# Variants of a minibinder against a SnoaL-like protein

The target was a SnoaL-like protein from Nevskiaceae.

Target sequence: MTTPIEAARQACETLCKAYGPHADAGEADALANLYTPDGLFDRLGQPIVGRDAIRQVIAGRPSGVWTKHVCSNVRIEIAPDGRTATGRVDLDMERGQQGVEKVDRIRAEYFDQFVLTDEGWRFAVRKVVMR

Starting binder sequence: DDREEARAFLRFLKELYEAILEELDRLQEEDDPDNEAALNALARILVAIEPTFQYYKRKYGLDDDDGDDIKVFPF

Predicted structure:
């Protein structure tokens, strides 16, 4: 039997693990829906606010570019109120171009804030920094 | 002409973008916590180049020139 706190932790972890696959598959609407409507993607200090703007980050990717997000070491803490949470996730990301052998690799970390909405848990903030 | 000058500028921006990516890779391979500020400063420059690059592509009608495009990191 999963406790309410354990269920909340699992839901937040599911959000973290769903992000990369949606991004890599170009599923811009699905990725944006992981956030609250006014959610913040703090991309290396560039604030991207709201689902429409976040969707455009994925939808605007040049043709022939591929990415692979490898998320690991997901650490979630549910706040005592049971309605907010924080997370930290390690990110190893690859990027390449179709037909080109060179692959660029970066190491980063996500710092996440989650809220429980009427529709379930969502990212309120996802911040990424280089490591 | 202006279109050819814009194309040359876009090529310069692409080369700068790639050079910054190479420096990020180099610093990450050092795996030194003291590099964190430099890593994030360089990454901020990357994200600043992206809108400038796209602005000039649209302004001079170069949207279909795949040879001069940059490879965005969505994160």
């Amino acid at each position: 039997m999963t406790t309410p706190i354990e269920a909340a932790r699992q839901a937040c972890e599911t959000l973290c693990k769903a992000y990369g696959p949606h991004a890599d598959a170009g599923e811009a609407d699905a990725l944006a829906n992981l956030y609250t409507p006014d959610g913040l993607f703090d991309r290396l200090g560039q604030p991207i606010v709201g689902r429409d703007a976040i969707r455009q980050v994925i939808a605007g990717r040049p043709s022939g570019v591929w990415t692979k997000h490898v998320c690991s070491n997901v650490r979630i803490e549910i706040a005592p109120d049971g309605r907010t949470a924080t997370g930290r996730v390690d990110l190893d990301m690859e990027r390449g171009q179709q037909g080109v052998e060179k692959v660029d690799r970066i190491r980063a970390e996500y710092f996440d804030q989650f809220v429980l909405t009427d529709e379930g848990w969502r990212f309120a903030v996802r911040k990424v920094v280089m490591r | 002409d202006d279109r050819e000058e814009a194309r040359a500028f876009l090529r310069f921006l692409k080369e700068l973008y790639e050079a910054i990516l190479e420096e990020l890779d180099r610093l990450q391979e050092e795996d030194d916590p003291d590099n964190e500020a430099a890593l994030n400063a360089l990454a901020r420059i990357l994200v600043a180049i992206e809108p400038t690059f796209q602005y000039y592509k649209r302004k001079y009608g170069l949207d279909d020139d795949d040879g001069d495009d940059i490879k965005v990191f969505p994160f």

All structures and binding outcomes were predicted from modeled complexes, and none was measured.

## 1. Q28R + F73L

Q28R + F73L was predicted to be unfavorable for binding relative to the starting design, which remained the template (the best design so far). Binder Gln28 had packed against target Ile106 and Arg107 and hydrogen-bonded with the latter; arginine instead bonded to the backbone of target Arg105. In the binder's C-terminal loop, Leu73 lost the phenylalanine's contacts with target Met93 and Asp104 but gained a backbone hydrogen bond to Arg43. Either edit could have been responsible.

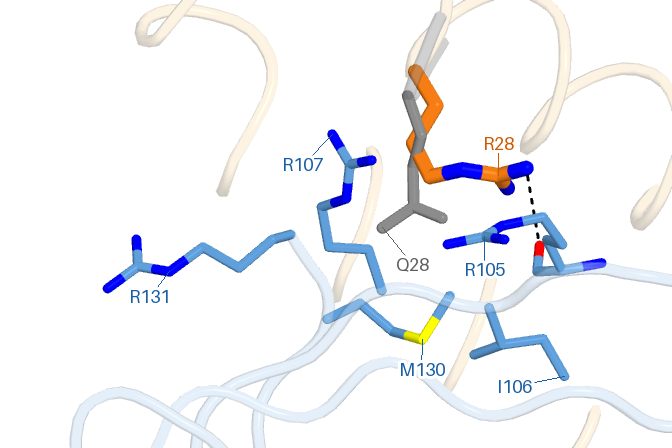
Q28R near target Arg105, Ile106 and Arg107, with the old side chain gray, the new one orange and target residues blue. Each close-up shows one of several predicted models, with close polar atoms joined by dashes; some don't hold up in repeat predictions, and the text doesn't count them.

## 2. V72G + F75L

With V72G + F75L included, the binder was predicted to track the template closely, and the pair was not retained. Binder position 72 only grazed the target before and after. At the binder's terminus, Leu75 kept the packing on target Leu44 and Val128, exchanged Arg43, Ile106 and Met130 for Met93, and moved its backbone hydrogen bond from Tyr19 to Tyr110. Binder Lys71 lost its backbone bond to target Arg95.

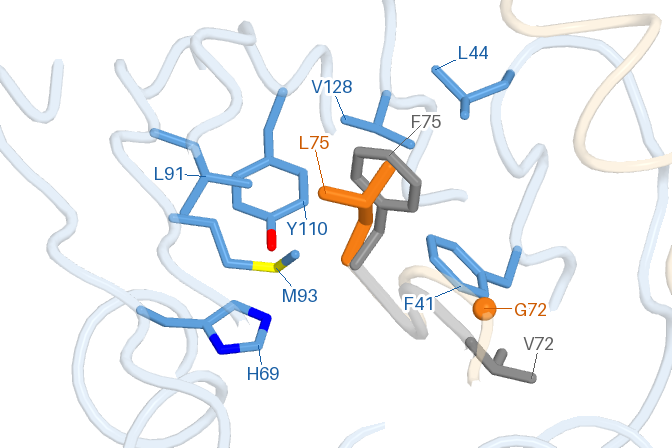
F75L and V72G with target Leu44, Met93, Tyr110 and Val128.

## 3. L21K + A43G + F75W

When introduced into the template, L21K + A43G + F75W had no clear effect on predicted binding and was set aside. Binder Lys21 remained peripheral, and Gly43 lacked the methyl group that had rested on target Leu44 and Met130. Binder Trp75 preserved the phenylalanine's packing and also reached target Phe41, while binder Glu50 lost its salt bridge to target Arg43. Gains and losses may have balanced.

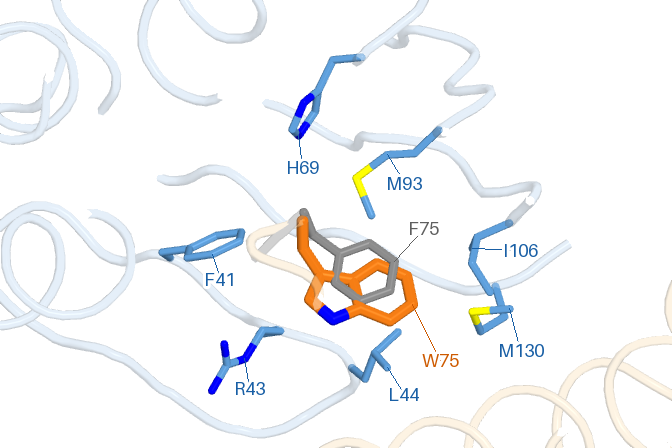
F75W with target Phe41, Arg43, Leu44, Ile106 and Met130.

## 4. Q28V + V47F

The predicted affinity conferred by Q28V + V47F fell far below that of the template, which was kept. The complex could not be modeled reliably, leaving the new contacts unknown. Valine cannot reproduce the side-chain hydrogen bond from binder Gln28 to target Arg107, and a ring at binder position 47 might crowd target Leu44 and Gln46.

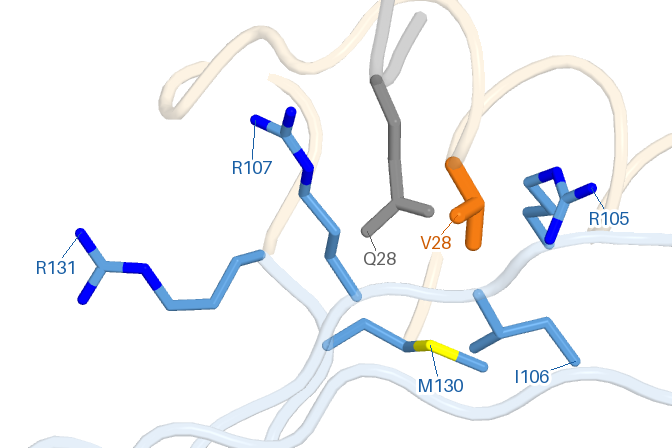
Q28V with target Ile106, Arg107 and Met130.

## 5. Q28L + K71P + F73Y

Q28L + K71P + F73Y was computed to be unfavorable for binding and was discarded. Binder Leu28 packed against target Ile106 and Met130 but formed no hydrogen bonds with Arg107. Binder Pro71 still touched target Arg95, without the lysine's bonds to Arg95 and Gln97. Binder Tyr73 added hydrogen bonds to target Arg43 and Asp104, which apparently did not offset the losses.

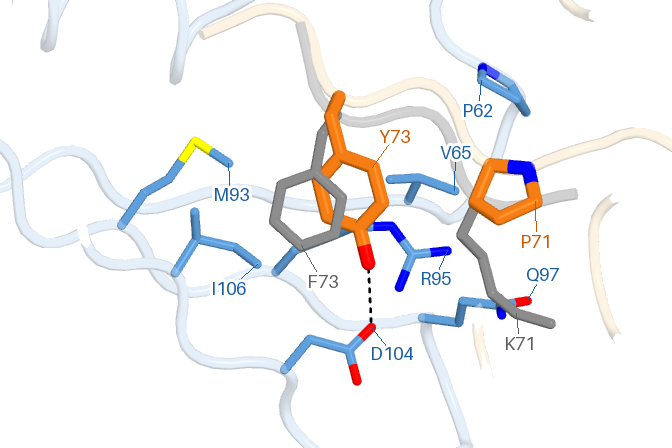
F73Y and K71P with target Met93, Arg95, Gln97 and Asp104.

## 6. Q28W + L39G + F73W

Carrying Q28W + L39G + F73W, the binder was expected to underperform the template severely, and the edits were dropped. No dependable binding geometry emerged. Glycine removed the binder side chain that had lain against target Arg131, and the tryptophans may have been too bulky near target Ile106, but these effects could not be separated.

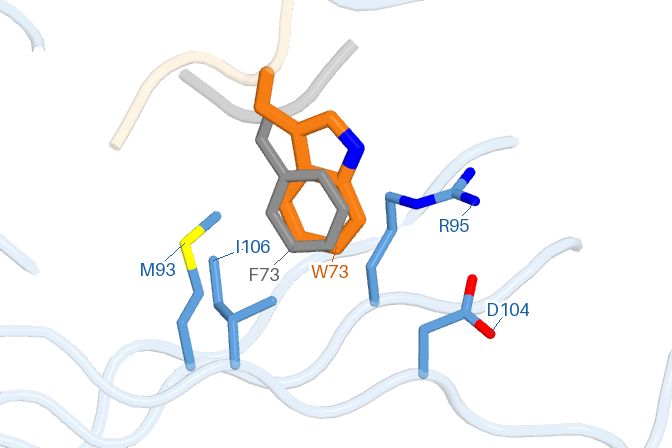
F73W with target Met93, Arg95, Asp104 and Ile106.

## 7. V47A

Introducing V47A left predicted binding essentially unchanged, and the template stood. Val47, on the binder's second helix, had packed against target Leu44 and Gln46, which alanine scarcely reached. That packing therefore seemed to contribute little.

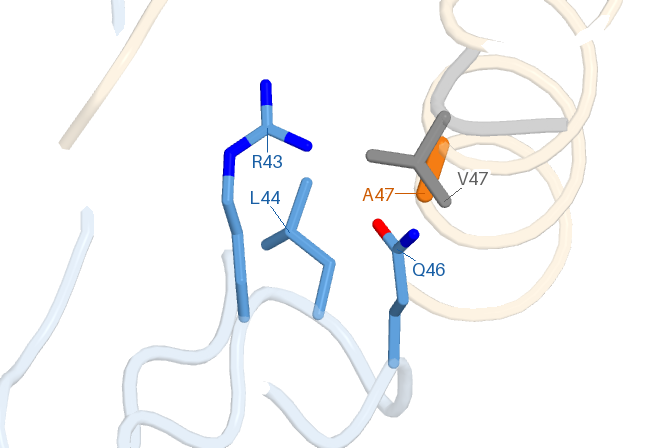
V47A with target Arg43, Leu44 and Gln46.

## 8. F75L

The modeled affinity conferred by F75L exceeded that of the template, and this variant replaced it. Binder Leu75 retained the backbone hydrogen bond to target Tyr19 and packed against Leu44, Met93 and Val128, giving up Arg43, Ile106 and Met130. Binder Phe73 gained a backbone bond to target Arg43. The smaller hydrophobic side chain may have let the loop settle more favorably. Comparison with variant 2 suggested that V72G had canceled this benefit, perhaps by loosening the loop.

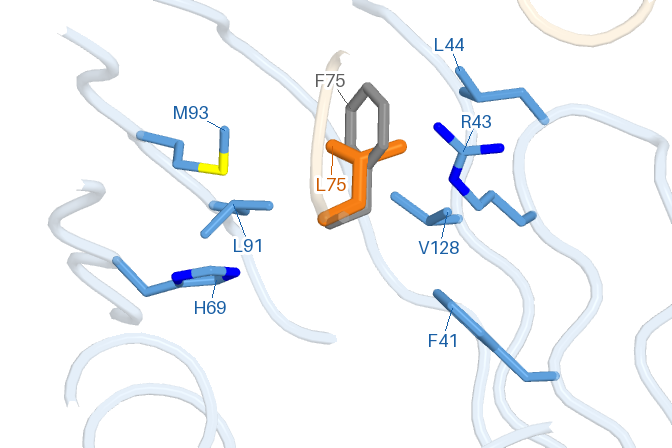
F75L with target Arg43, Leu44, Met93 and Val128.

## 9. L21E + F73L

L21E + F73L was predicted to be favorable for binding, and both edits joined F75L in the template. On the binder's first helix, Leu21 had lacked a stable contact, whereas glutamate formed a salt bridge with target Arg95, albeit near the like charge of Asp104. Binder Leu73 kept its contacts with target Arg43 and Ile106 but no longer packed on Arg95. An ion pair may have suited that arginine better than the lost ring, although neither edit was isolated.

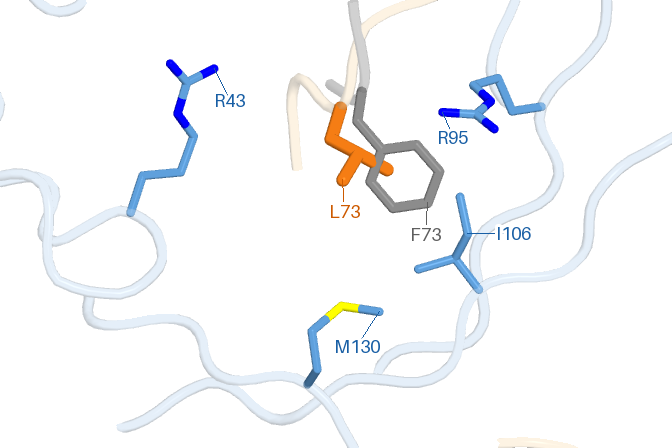
F73L with target Arg43, Arg95 and Ile106.

## 10. E21F

With E21F included, predicted binding stayed close to that of the template, which retained glutamate. Binder Phe21 replaced the salt bridge with packing against target Arg95, Asp104 and Ile106. The added surface and relief from charge repulsion plausibly compensated for the lost ion pair.

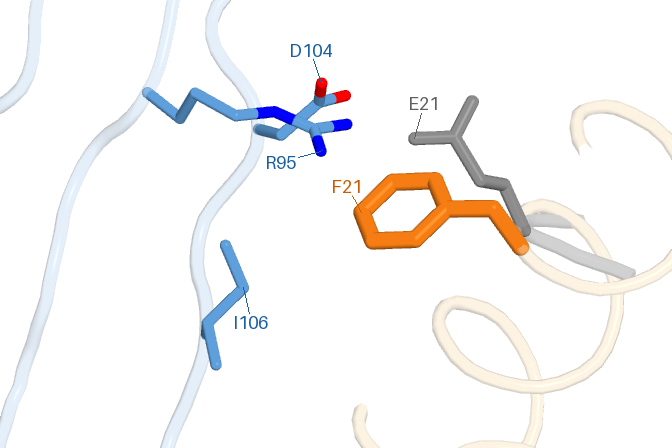
E21F with target Arg95, Asp104 and Ile106.

## 11. Y17F + L39V + K71R

When introduced together, Y17F + L39V + K71R impaired predicted binding and were not carried forward. Binder position 17 had little contact to lose, and Val39 met target Met130 instead of Arg131. Binder Lys71 had formed a salt bridge with target Asp104 and lain against Arg95 and Gln97; arginine turned to Pro62 and the Gly60 backbone. Conserving the charge thus did not conserve the ion pair, which may have contributed to the decline.

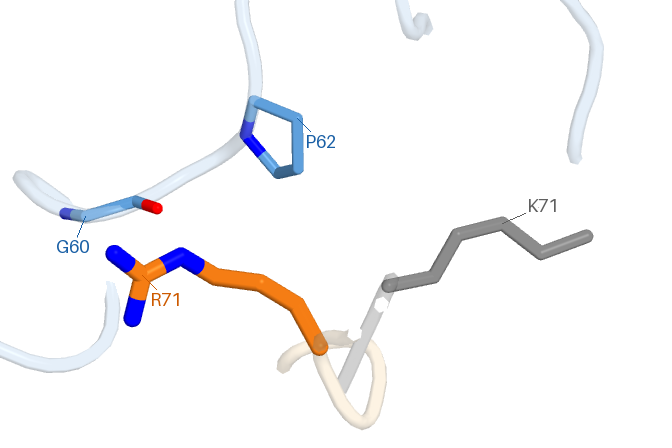
K71R with target Gly60 and Pro62, the old binder overlaid on the new pose.

## 12. E21F + D25E + V72P

The computed affinity conferred by E21F + D25E + V72P surpassed that of the template, and all three edits were adopted. Binder Phe21 packed against target Arg95 and Ile106, while Glu25, longer than aspartate, took over the salt bridge to Arg95. Binder Pro72 exchanged target Pro62 for packing on Val65, Thr67 and Arg95, possibly stiffening the loop. The pose shifted, bringing binder Leu73 onto target Leu44 and giving binder Pro74 a backbone bond to target Arg43. Since E21F alone had been neutral, the gain probably required at least one of the other edits.

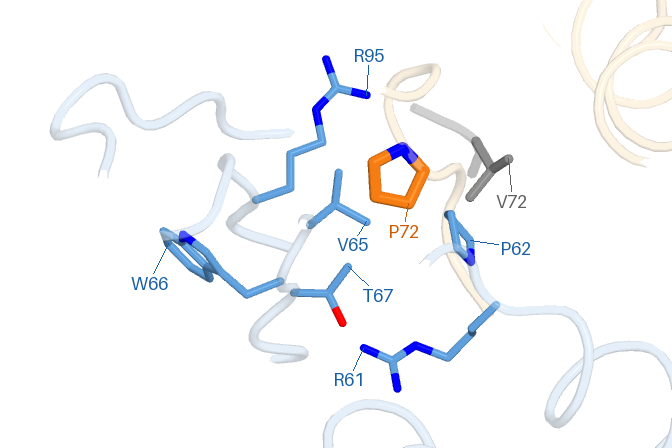
V72P with target Pro62, Val65, Thr67 and Arg95.

## 13. N35D + L39I + P74Q

N35D + L39I + P74Q was predicted to be neutral for binding, so the template was unchanged. Binder position 35 had no lasting contact in either form, and Ile39 touched target Met130 in place of Arg131. Binder Pro74 had packed against target Met93, Ile106 and Met130 and bonded to Arg43. In a shifted pose, glutamine instead hydrogen-bonded to target Arg61 and the Val57 backbone, perhaps an even exchange.

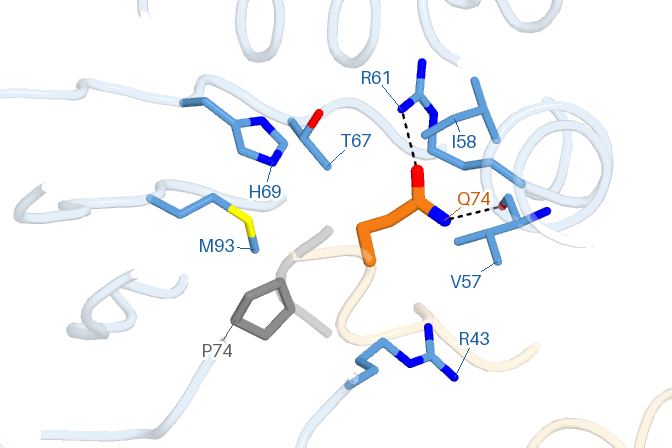
P74Q with target Arg43, Val57, Arg61 and Thr67.

## 14. P74Q

With P74Q alone, the binder was expected to match the template, and proline was kept. Binder Gln74 again left the hydrophobic patch around target Met93 for Val57, Arg61 and Thr67, and binder Glu25 gained a salt bridge to target Lys102. P74Q thus sufficed for the rearrangement in variant 13, implying that N35D and L39I had added little.

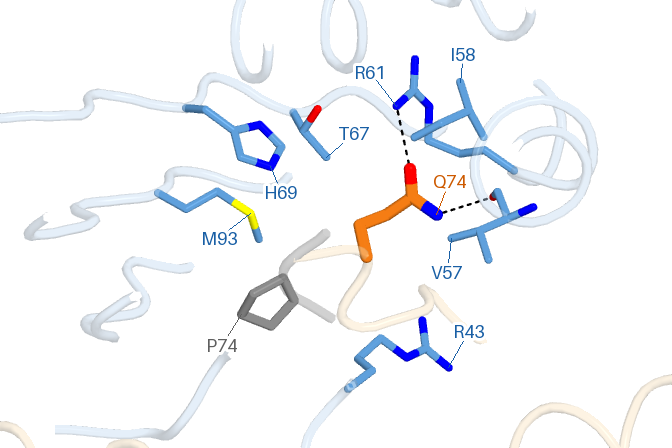
P74Q with target Val57, Arg61, Thr67 and Met93.

## 15. D34E + D68S

Introducing D34E + D68S had no appreciable effect on modeled binding, and neither edit was kept. Neither binder position engaged the target consistently before or after, which probably explained the tolerance.

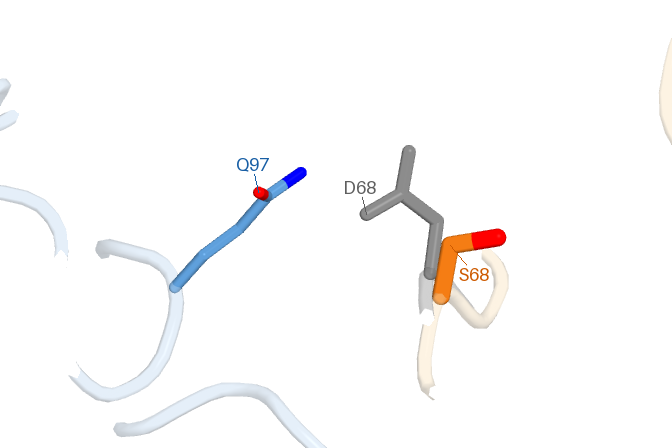
D68S with target Gln97.

## 16. D69S + I70F + L75F

The predicted affinity conferred by D69S + I70F + L75F trailed that of the template by a wide margin, and the variant was rejected. Binder Ser69 largely lost the packing on target Pro62, and position 70 stayed marginal. In the template, binder Leu75 had come to lie against target Ala23, Ile58, Arg61 and His69. Phenylalanine instead occupied the region around target Leu44, Met93, Ile106 and Met130, and its backbone bond to His69 was lost. The ring may have competed with binder Leu73 and Pro74, which both lost contacts, although its role was not isolated.

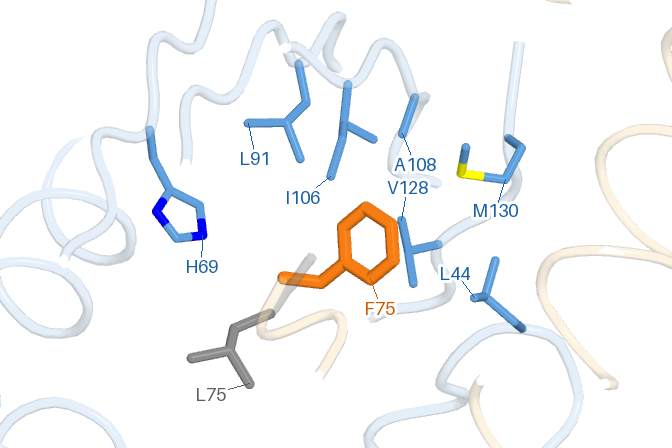
L75F with target Leu44, His69, Ile106 and Met130.

## 17. L24F

L24F was computed to be strongly unfavorable for binding and was not adopted. Both leucine and phenylalanine at this binder position packed against target Met130. Binder Leu39 lost its contact with target Arg131, while binder Arg44 gained a bond to the backbone of target Gly45. The ring may have disturbed the seating of the helices, but these modest changes did not explain so large a loss.

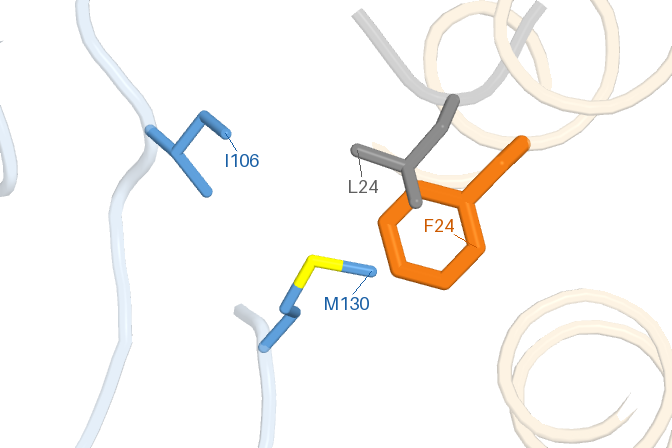
L24F with target Ile106 and Met130.

## 18. A43E

With A43E included, the binder was predicted to fall far short of the template, which was retained. Binder Glu43 contacted target Leu44 and Met130 as alanine had, placing a charge against hydrophobic side chains. Binder Asn40 lost its packing and hydrogen bond with target Met130, and binder Leu39 left target Arg131. Burying a larger, charged group probably unseated this part of the second helix.

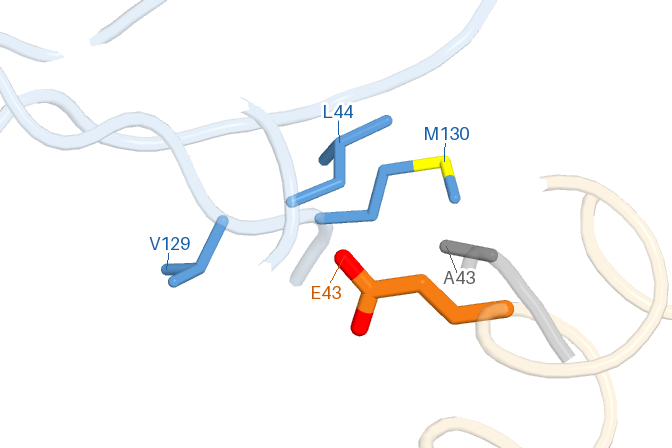
A43E with target Leu44, Val129 and Met130.

## Final design and target preferences

The best design was variant 12, which differed from the start by L21F + D25E + V72P + F73L + F75L. Its predicted binding was far better than that of the starting design, and its interface was modeled with confidence.

Final binder sequence: DDREEARAFLRFLKELYEAIFEELERLQEEDDPDNEAALNALARILVAIEPTFQYYKRKYGLDDDDGDDIKPLPL

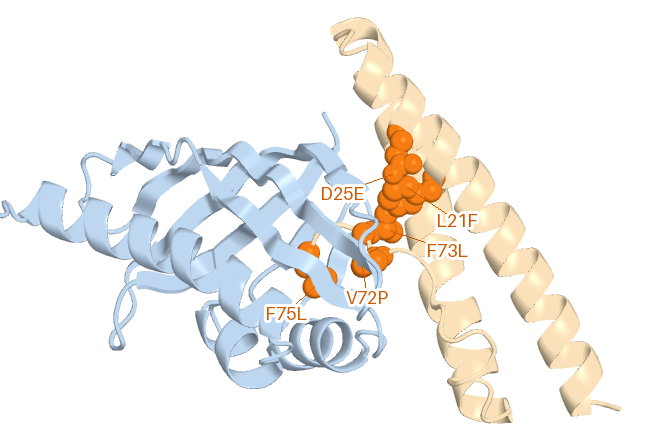
The final complex, with the target pale blue, the binder pale orange and side chains that differ from the start as orange spheres.

The predictions favored a compact hydrophobic C-terminal loop, with binder Pro72, Leu73, Pro74 and Leu75 making backbone hydrogen bonds to target Arg95, Arg43, Tyr19 and His69. Leucine was preferred to phenylalanine at binder position 75, and glutamine was tolerated at 74. Around target Arg95, the predictions favored an acidic partner, ultimately binder Glu25 beside the packing of Phe21, while binder Lys71 paired with target Asp104.

On the helices, the models favored keeping binder Leu24, Asn40 and a small Ala43 around target Met130. Binder Gln28 hydrogen-bonded with target Arg107, and every variant replacing it or Lys71 fared worse, although always alongside other edits. Binder Asp31 and Glu50 supplied salt bridges to target Arg107 and Arg43, respectively, whereas binder positions 34, 35, 47 and 68 tolerated modest changes. Glycine at binder position 72 appeared unhelpful, and the clearest features to avoid were the bulk of phenylalanine at 24 and a charged glutamate at 43, both against target Met130.